# Fitting a nanobody to the putative hydrolase YdeN

A lone tryptophan marked this site on YdeN, a putative hydrolase from Oerskovia. It belonged to a helical patch beside a strand rich in hydrophobic side chains, with aspartates at either end.

Target sequence: MTHRTDAAAATHPTVQEPAAGTSPTPPATRIVVVHGLGATAVSHWFGALQERYTPYGIEVVVPDLPDSQAPDLDTWLSRLAEVVGAIDERTVLVGHSLGCVSILQHLAARDDDWRLGGLALVAGFVEQVPGIPEVDHFVARETDPAGIAARTARRLVVSADDDPVVPRRLTEDLARGLDADLIVVDGAGHFLARGGFDRLAVLESVLDGWTLTGSATGRPAVS

Starting nanobody: QVQLVESGGGLVQAGGSLRLSCAASGFTFSKYPMAWFRRAPGKEREFVAAISRSGDITYYADSVKGRFTISRDHAKNTVSLQMNSLRPEDTAVYYCAAVTYITINGRSLDNADYWGQGTRVTVSA

Here is the predicted structure of the unmutated complex.
């Protein structure tokens, strides 16, 4: 247990019980969501994350990335550098599809001695995707997944068994490279709003544990 | 040789509690998500609960959510299922499994590399 439930609270643990004698990763207080090809900040399930976590005082940032219908890696990285800013063990980065490798490229390009609280990558890839050669340049630079994993406390990859855009194997390979937990959602396709994903319940269940654990939980902030 | 050995089953009255335990040996426990499944008389095996490799992610079938808690202990190589507010519908043989990934909405059991032999839970009215 973090000892954050009292009025005089200092640094303390969670209900999810880590090994004795070490400080657990603190609950995250910031979530940045990076969309994919052809999407915007209001696409699919991204807004549902803002709706869920903002009332708890968690900052949720969902940037619109430039020219998402014809994306350019360096332009997206410039935007991500601006939006992501400083990161720490209280920061979670969430990606969908092309947004996943964009996050990894951002992390690989950083010069600071960063740590990250969580990484949740939905339908992602770090290899060429057949049929979408226009985004090949996003995977042409090395990302060093093992190095990213070593600096990231919590790592999750979400895949569908029937994704028609990103072959399942590519997302499984991404999970393996990051030594991440893998969740496969049967019948989810590419996790799009038109496929029924105005919210993503499994991701919310995981993020609840990364954000709401170990504090006086469950109650929205009152303004 | 790989072994998953369940214990803690038995006869309990409705509303009671049981704690199942699964002791793992013969494989690298920390590399596997773990799951509980159950098979009621005359029915197919169904998913009950799963826990990720780190223990940070848990997922439950709707029928047990709020009543059952899955946990794991890496020092003892065990996974446990605390079952509270038991109902006659929870009567089944409960199986521990080592899985390669957690599946949602899946009917397939093909992602399990190892299965235990099961422990019987009977909940009387």
């Amino acid at each position: 247990m973090t000892h954050r439930t009292d009025a005089a609270a200092a640094t303390h643990p969670t209900v999810q019980e880590p090994a004795a004698g070490t400080s657990p990763t603190p609950p995250a207080t910031r979530i940045v969501v990076v969309h994919g090809l052809g999407a915007t900040a209001v696409s699919h399930w991204f807004g549902a994350l803002q709706e869920r976590y903002t009332p708890y005082g968690i900052e949720v940032v969902v940037p619109d990335l430039p020219d998402s219908q014809a994306p350019d890696l360096d332009t997206w990285l410039s935007r991500l550098a601006e939006v992501v800013g400083a990161i720490d063990e209280r920061t979670v980065l969430v990606g969908h599809s092309l947004g996943c490798v964009s996050i990894l490229q951002h992390l690989a390009a950083r010069d600071d001695d960063w740590r990250l609280g969580g990484l949740a990558l939905v339908a992602g890839f770090v290899e060429q995707v057949p049929g979408i050669p226009e985004v090949d340049h996003f995977v042409a630079r090395e990302t060093d997944p093992a190095g990213i994993a070593a600096r990231t406390a919590r790592r999750l990859v979400v895949s569908a068994d029937d994704d028609p855009v990103v072959p399942r194997r590519l997302t499984e390979d991404l999970a393996r490279g990051l030594d991440a937990d893998l969740i496969v959602v049967d019948g989810a396709g590419h996790f799009l709003a038109r496929g029924g994903f105005d919210r993503l319940a499994v991701l919310e269940s995981v993020l609840d544990g990364w954000t709401l654990t170990g504090s006086a939980t469950g109650r929205p902030a009152v303004s | 040789q790989v072994q998953l050995v369940e214990s803690g089953g038995g006869l309990v009255q409705a509303g009671g509690s049981l704690r199942l335990s699964c002791a793992a040996s013969g494989f690298t426990f920390s590399k596997y998500p773990m799951a509980w499944f159950r098979r009621a008389p005359g029915k197919e095996r169904e998913f009950v609960a799963a826990i990720s490799r780190s223990g940070d992610i848990t997922y439950y079938a709707d029928s047990v959510k709020g009543r059952f808690t899955i946990s794991r202990d890496h020092a003892k190589n065990t996974v446990s299922l605390q079952m509270n507010s038991l109902r006659p519908e929870d009567t089944a043989v409960y199986y521990c499994a080592a899985v390669t990934y957690i599946t949602i909405n899946g009917r397939s059991l093909d992602n399990a590399d190892y299965w235990g032999q099961g422990t019987r839970v009977t909940v009387s009215a």

Numbering runs sequentially along each chain and follows no antibody scheme. Every structure and every shift in binding was computed, not measured.

In the starting model, nanobody I102 and I104 in CDR3 made backbone hydrogen bonds along target L182, V184 and D186. From CDR2, R53 formed salt bridges with target D179 and D181, while I57 rested against target D181 and V206.

## 1. D56->I/I102->L

Grafting D56->I/I102->L onto the starting design greatly loosened its predicted grip. Nanobody position 56 lost its charge and traded faint contacts with target Q16 and R154 for others with T14, V15 and W210. L102 kept the backbone bonds and leaned on target I183. The nanobody shifted, bringing its T58 and Y59 against the target's N-terminal stretch, but these added contacts did not rescue the pair.

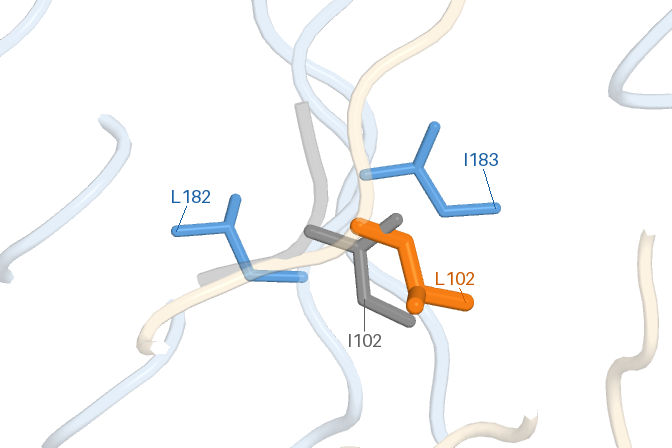
I102->L is shown with the old side chain gray, the new one orange, and target L182 and I183 blue. Only one of the repeated predictions is pictured each time, with dashes for its possible hydrogen bonds; a bond that most other predictions lack is treated as absent in the text.

## 2. S52->D

With S52->D, predicted binding deteriorated sharply relative to the start. The CDR2 serine had only grazed target D181, and the mutant could not be placed reliably. Repulsion between neighboring carboxylates, or simple crowding, may have been responsible.

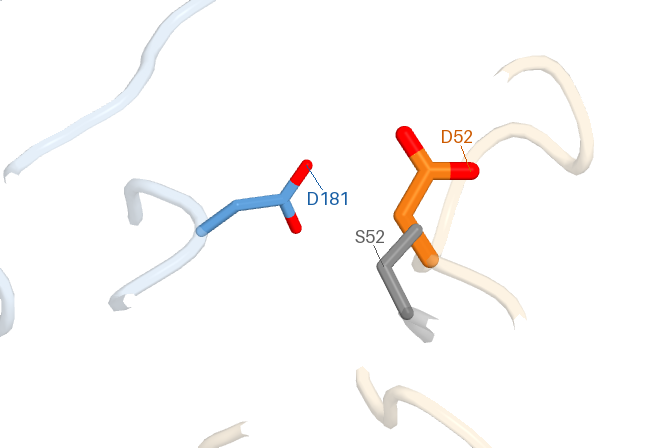
S52->D is shown with target D181.

## 3. S52->T/I102->L

My read on S52->T/I102->L was a probable loss in predicted affinity. Threonine's extra methyl group came with closer contact to target D181, L102 preserved the backbone bonds, and the nanobody moved. These contacts did not explain the loss or reveal which change caused it.

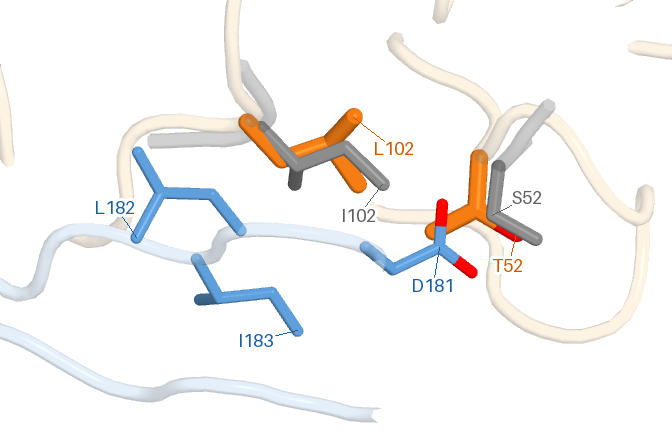
S52->T/I102->L appears with target D181, L182 and I183.

## 4. R53->G

Mutant R53->G had lower computed affinity than the start. Despite lying near the target's positive R155, the arginine had formed salt bridges with D179 and D181 and hydrogen bonds to the backbone of D179 and A180. Glycine merely brushed D181. In the shifted complex, nanobody S52 bonded to that aspartate, but nanobody D56 brought a like charge close. Losing a positive partner for this acidic patch probably drove the decline.

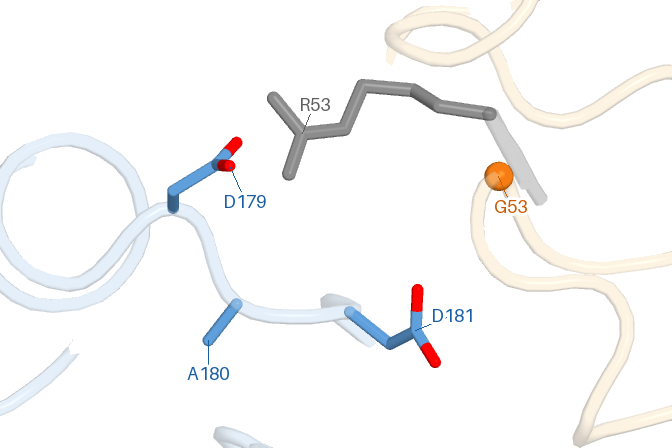
R53->G appears with target D179, A180 and D181.

## 5. I104->H/N105->Y

The short version for I104->H/N105->Y was much worse expected binding. Nanobody I104 had nestled among target I183, V185 and V202, whereas N105 only skimmed V185 and D186. No dependable arrangement emerged for the mutant. A polar histidine ring plausibly suited that greasy patch poorly, although the bulky tyrosine could also have contributed.

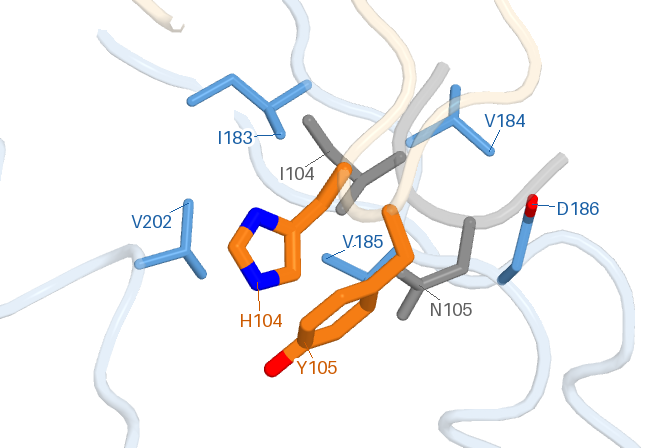
I104->H/N105->Y is shown with target I183 through D186 and V202.

## 6. Y101->L

Putting Y101->L into the starting design weakened its modelled hold severely. This CDR3 tyrosine had hydrogen-bonded to target R168 and lain against L182 and V184. Leucine, with no hydroxyl or ring, retained only V184. As the nanobody moved, its S52 gained a bond to target D181, but its I102 lost the backbone bond to target L182. Disturbed strand pairing may have added to the cost.

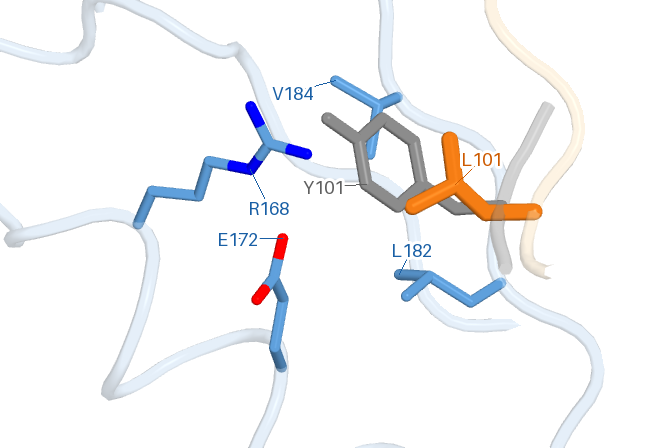
Y101->L appears with target R168, E172, L182 and V184.

## 7. Y101->T/I102->V

For Y101->T/I102->V, computed binding declined relative to the start. T101 still touched target L182 and V184 but made no bond to R168, and V102 kept its backbone pairing only with V184. The nanobody also shifted, and its R53 lost the bond to target A180. Thinner hydrogen bonding was a plausible cause, attributable to neither change alone.

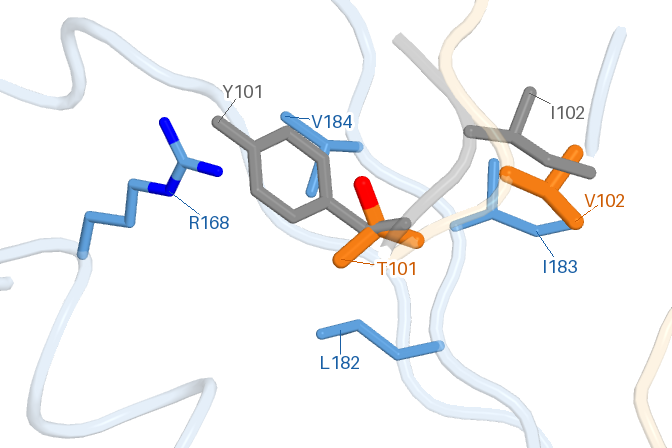
Y101->T/I102->V is shown with target R168, L182, I183 and V184.

## 8. Y101->A

I read Y101->A as a gain in predicted affinity. Alanine gave up target R168 and V184 and rested on L182 alone, yet the repositioned nanobody kept its backbone pairing. Perhaps a methyl group let CDR3 settle in a way the branched replacements had not, though the contacts did not explain why it beat tyrosine. This mutant became the best design so far.

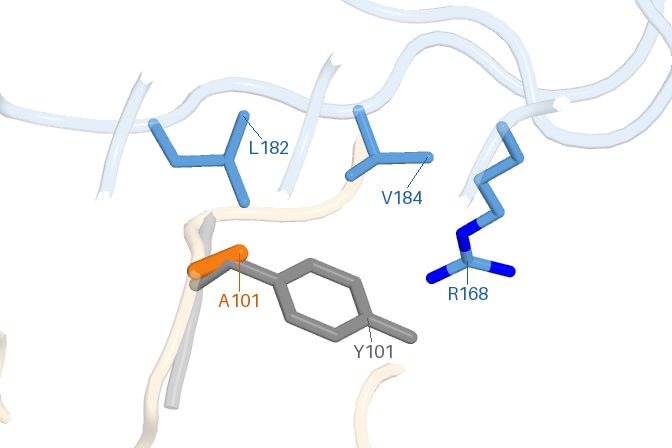
Y101->A appears with target R168, L182 and V184.

## 9. T58->H/G106->H

Mutant T58->H/G106->H had computed affinity similar to the best design so far. Position 58 in CDR2 made no lasting target contact with either side chain, and position 106 in CDR3 still only grazed target D186. A new salt bridge between nanobody R107 and target D162 brought no evident net benefit, and neither histidine was kept.

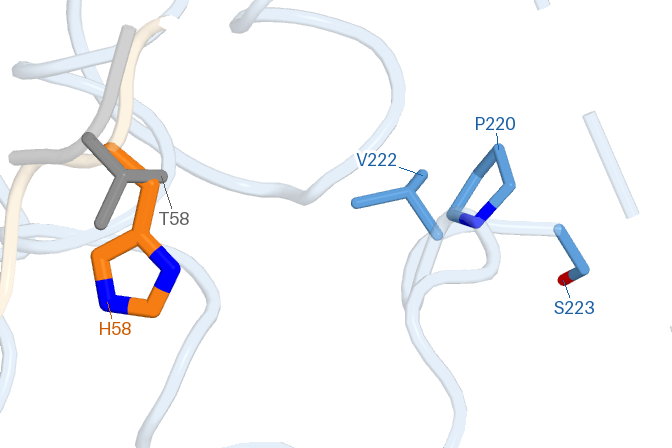
T58->H is shown with target P220, V222 and S223.

## 10. S52->K

In short, S52->K was expected to bind far worse. Lysine might have seemed a natural partner for target D181, which serine touched lightly, but no reliable complex emerged. Since both charges fared badly here, and threonine also appeared in a losing pair, limited room seemed a better explanation than charge alone.

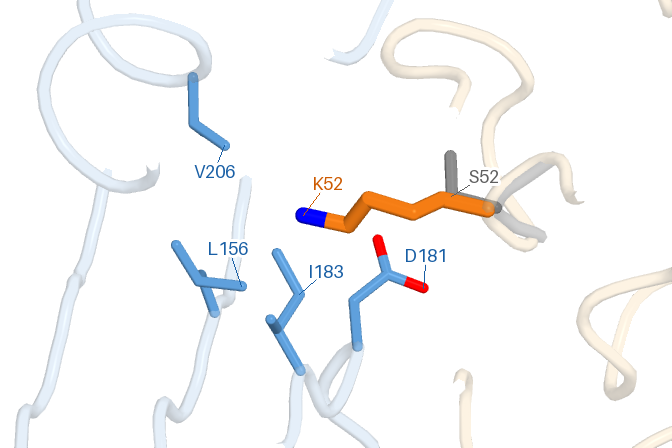
S52->K is laid onto the earlier design's pose, with target L156, D181, I183 and V206.

## 11. Y59->A/N105->Q

Grafting Y59->A/N105->Q onto the best design so far loosened its predicted grip. Nanobody position 59 had no stable target contact before or after. The longer Q105 still skimmed target V185 and D186 and now brushed A8, A9, T11 and H12. In the altered complex, nanobody S54 hydrogen-bonded to target D181, but R53 lost its salt bridge there, possibly a poor exchange. Both changes were dropped.

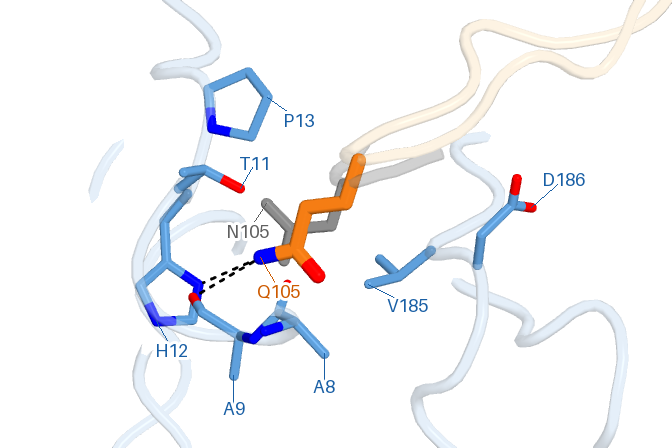
N105->Q appears with target A8, A9, T11, H12, P13, V185 and D186, the old binder laid onto the new pose.

## 12. I102->L

With I102->L alone, modelled binding deteriorated relative to the best design so far. The nanobody shifted, but the backbone bonds to target L182 and V184 persisted, so the contacts offered no explanation. Isoleucine branches at its beta carbon and favors extended strands, and leucine may have supported that shape less well.

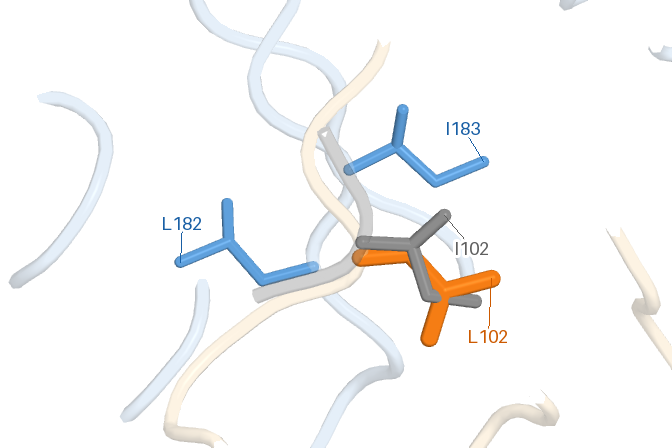
I102->L appears with target L182 and I183, the old binder overlaid on the new pose.

## 13. I57->F

My reading of I57->F was a rise in expected affinity. By this stage, nanobody I57 lay against target I183 and V206. Phenylalanine kept both and reached V202 and S205, suggesting that its broad ring covered the helix more fully. As the nanobody resettled, its R53 backbone and S54 hydrogen-bonded to target D181, and its D56 to target W210. F57 was carried forward with A101.

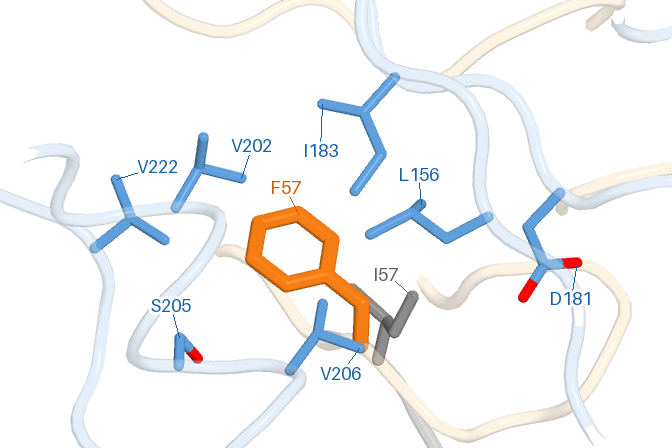
I57->F is shown with target L156, D181, I183, V202, S205, V206 and V222.

## 14. I102->V/N105->G

Mutant I102->V/N105->G had higher predicted affinity than the best design so far. V102 maintained the pairing with target L182 and V184, while G105 retained only a glancing contact with D186. The nanobody moved, and its R53 lost the backbone bond to target D181. The contacts did not explain the gain, but valine preserved beta branching and glycine may have eased the loop's turn. Both changes were kept.

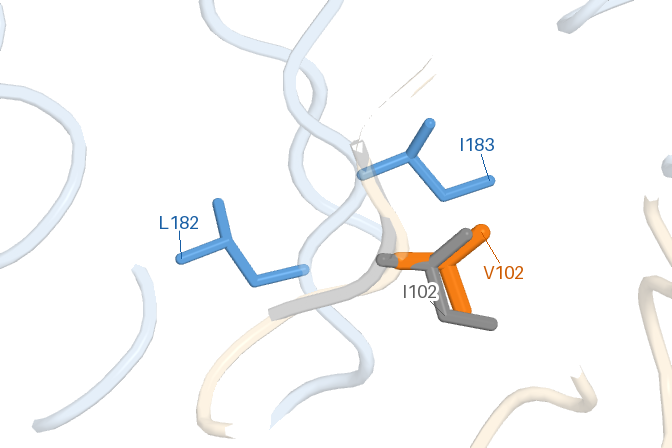
I102->V appears with target L182 and I183.

## 15. I51->N/F57->V

The short version for I51->N/F57->V was far weaker computed binding. V57 touched target I183 but surrendered V202, S205 and V206, while the shifted nanobody's S52 gained a bond to target D181. Uncovering the helix probably hurt. Position 51 made no regular target contact in either form, but a polar asparagine could have unsettled CDR2 itself. Neither change was retained.

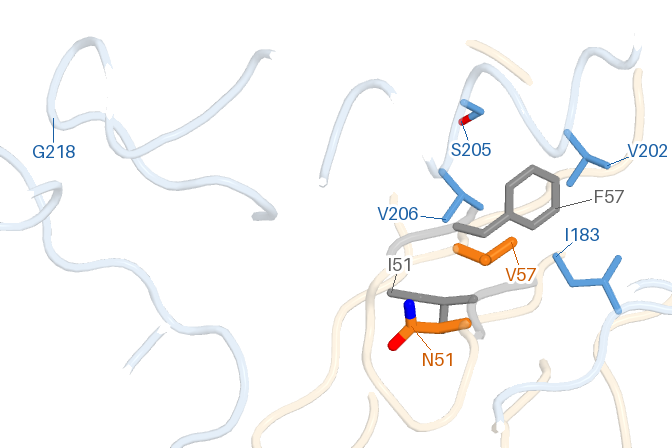
I51->N/F57->V is shown with target I183, V202, S205, V206 and G218.

## 16. T100->P/I104->V

Adding T100->P/I104->V to the best design so far tightened its predicted grip. Like threonine, P100 only brushed target L182. In the adjusted complex, the shorter V104 relinquished target I183 but still met V185 and V202 and kept its backbone bonds to V184 and D186. Proline may have stiffened CDR3, or valine may have fitted more comfortably. The changes were kept together, their contributions unresolved.

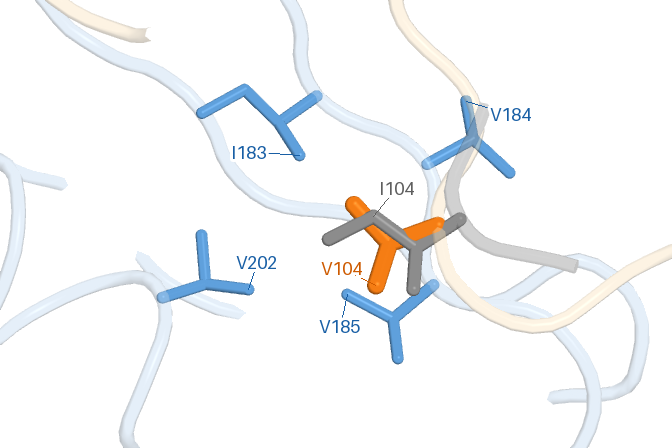
I104->V appears with target I183, V184, V185 and V202, the old binder laid onto the new pose.

## What the predictions favored

Mutant 16 was the best design overall, carrying I57->F/T100->P/Y101->A/I102->V/I104->V/N105->G. Its interface was modelled with confidence, and its predicted binding was far better than the start's.

Final nanobody: QVQLVESGGGLVQAGGSLRLSCAASGFTFSKYPMAWFRRAPGKEREFVAAISRSGDFTYYADSVKGRFTISRDHAKNTVSLQMNSLRPEDTAVYYCAAVPAVTVGGRSLDNADYWGQGTRVTVSA

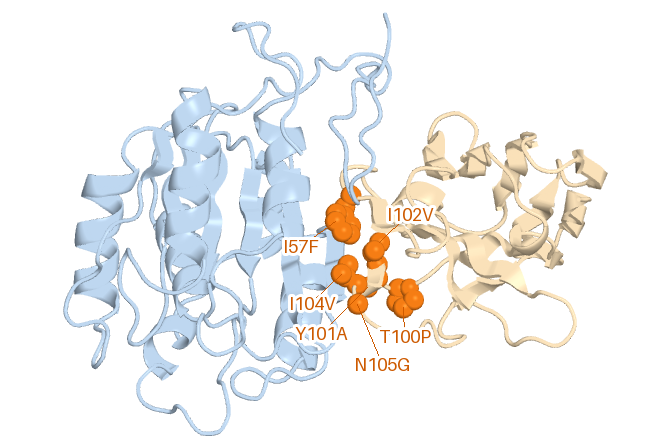
The final complex shows the target pale blue and the nanobody pale orange, with side chains that differ from the start as orange spheres.

The predictions favored a CDR3 whose backbone paired with target L182, V184 and D186. Beta-branched hydrophobic residues suited nanobody positions 102 and 104, with the latter covering target V185 and V202. Alanine did best at 101, while P100 and G105 were supported only as members of paired changes.

In CDR2, the models preferred an aromatic ring at 57 against target I183 and the helix, arginine at 53 for target D179 and D181, and a small serine at 52. Nanobody K31, S54 and D56 added polar links to target D179, D181 and W210, respectively.

The predictions argued against charged residues at nanobody position 52, glycine at 53, and leucine at 101 or 102. Paired changes also cast doubt on a polar ring at 104 and a smaller side chain at 57.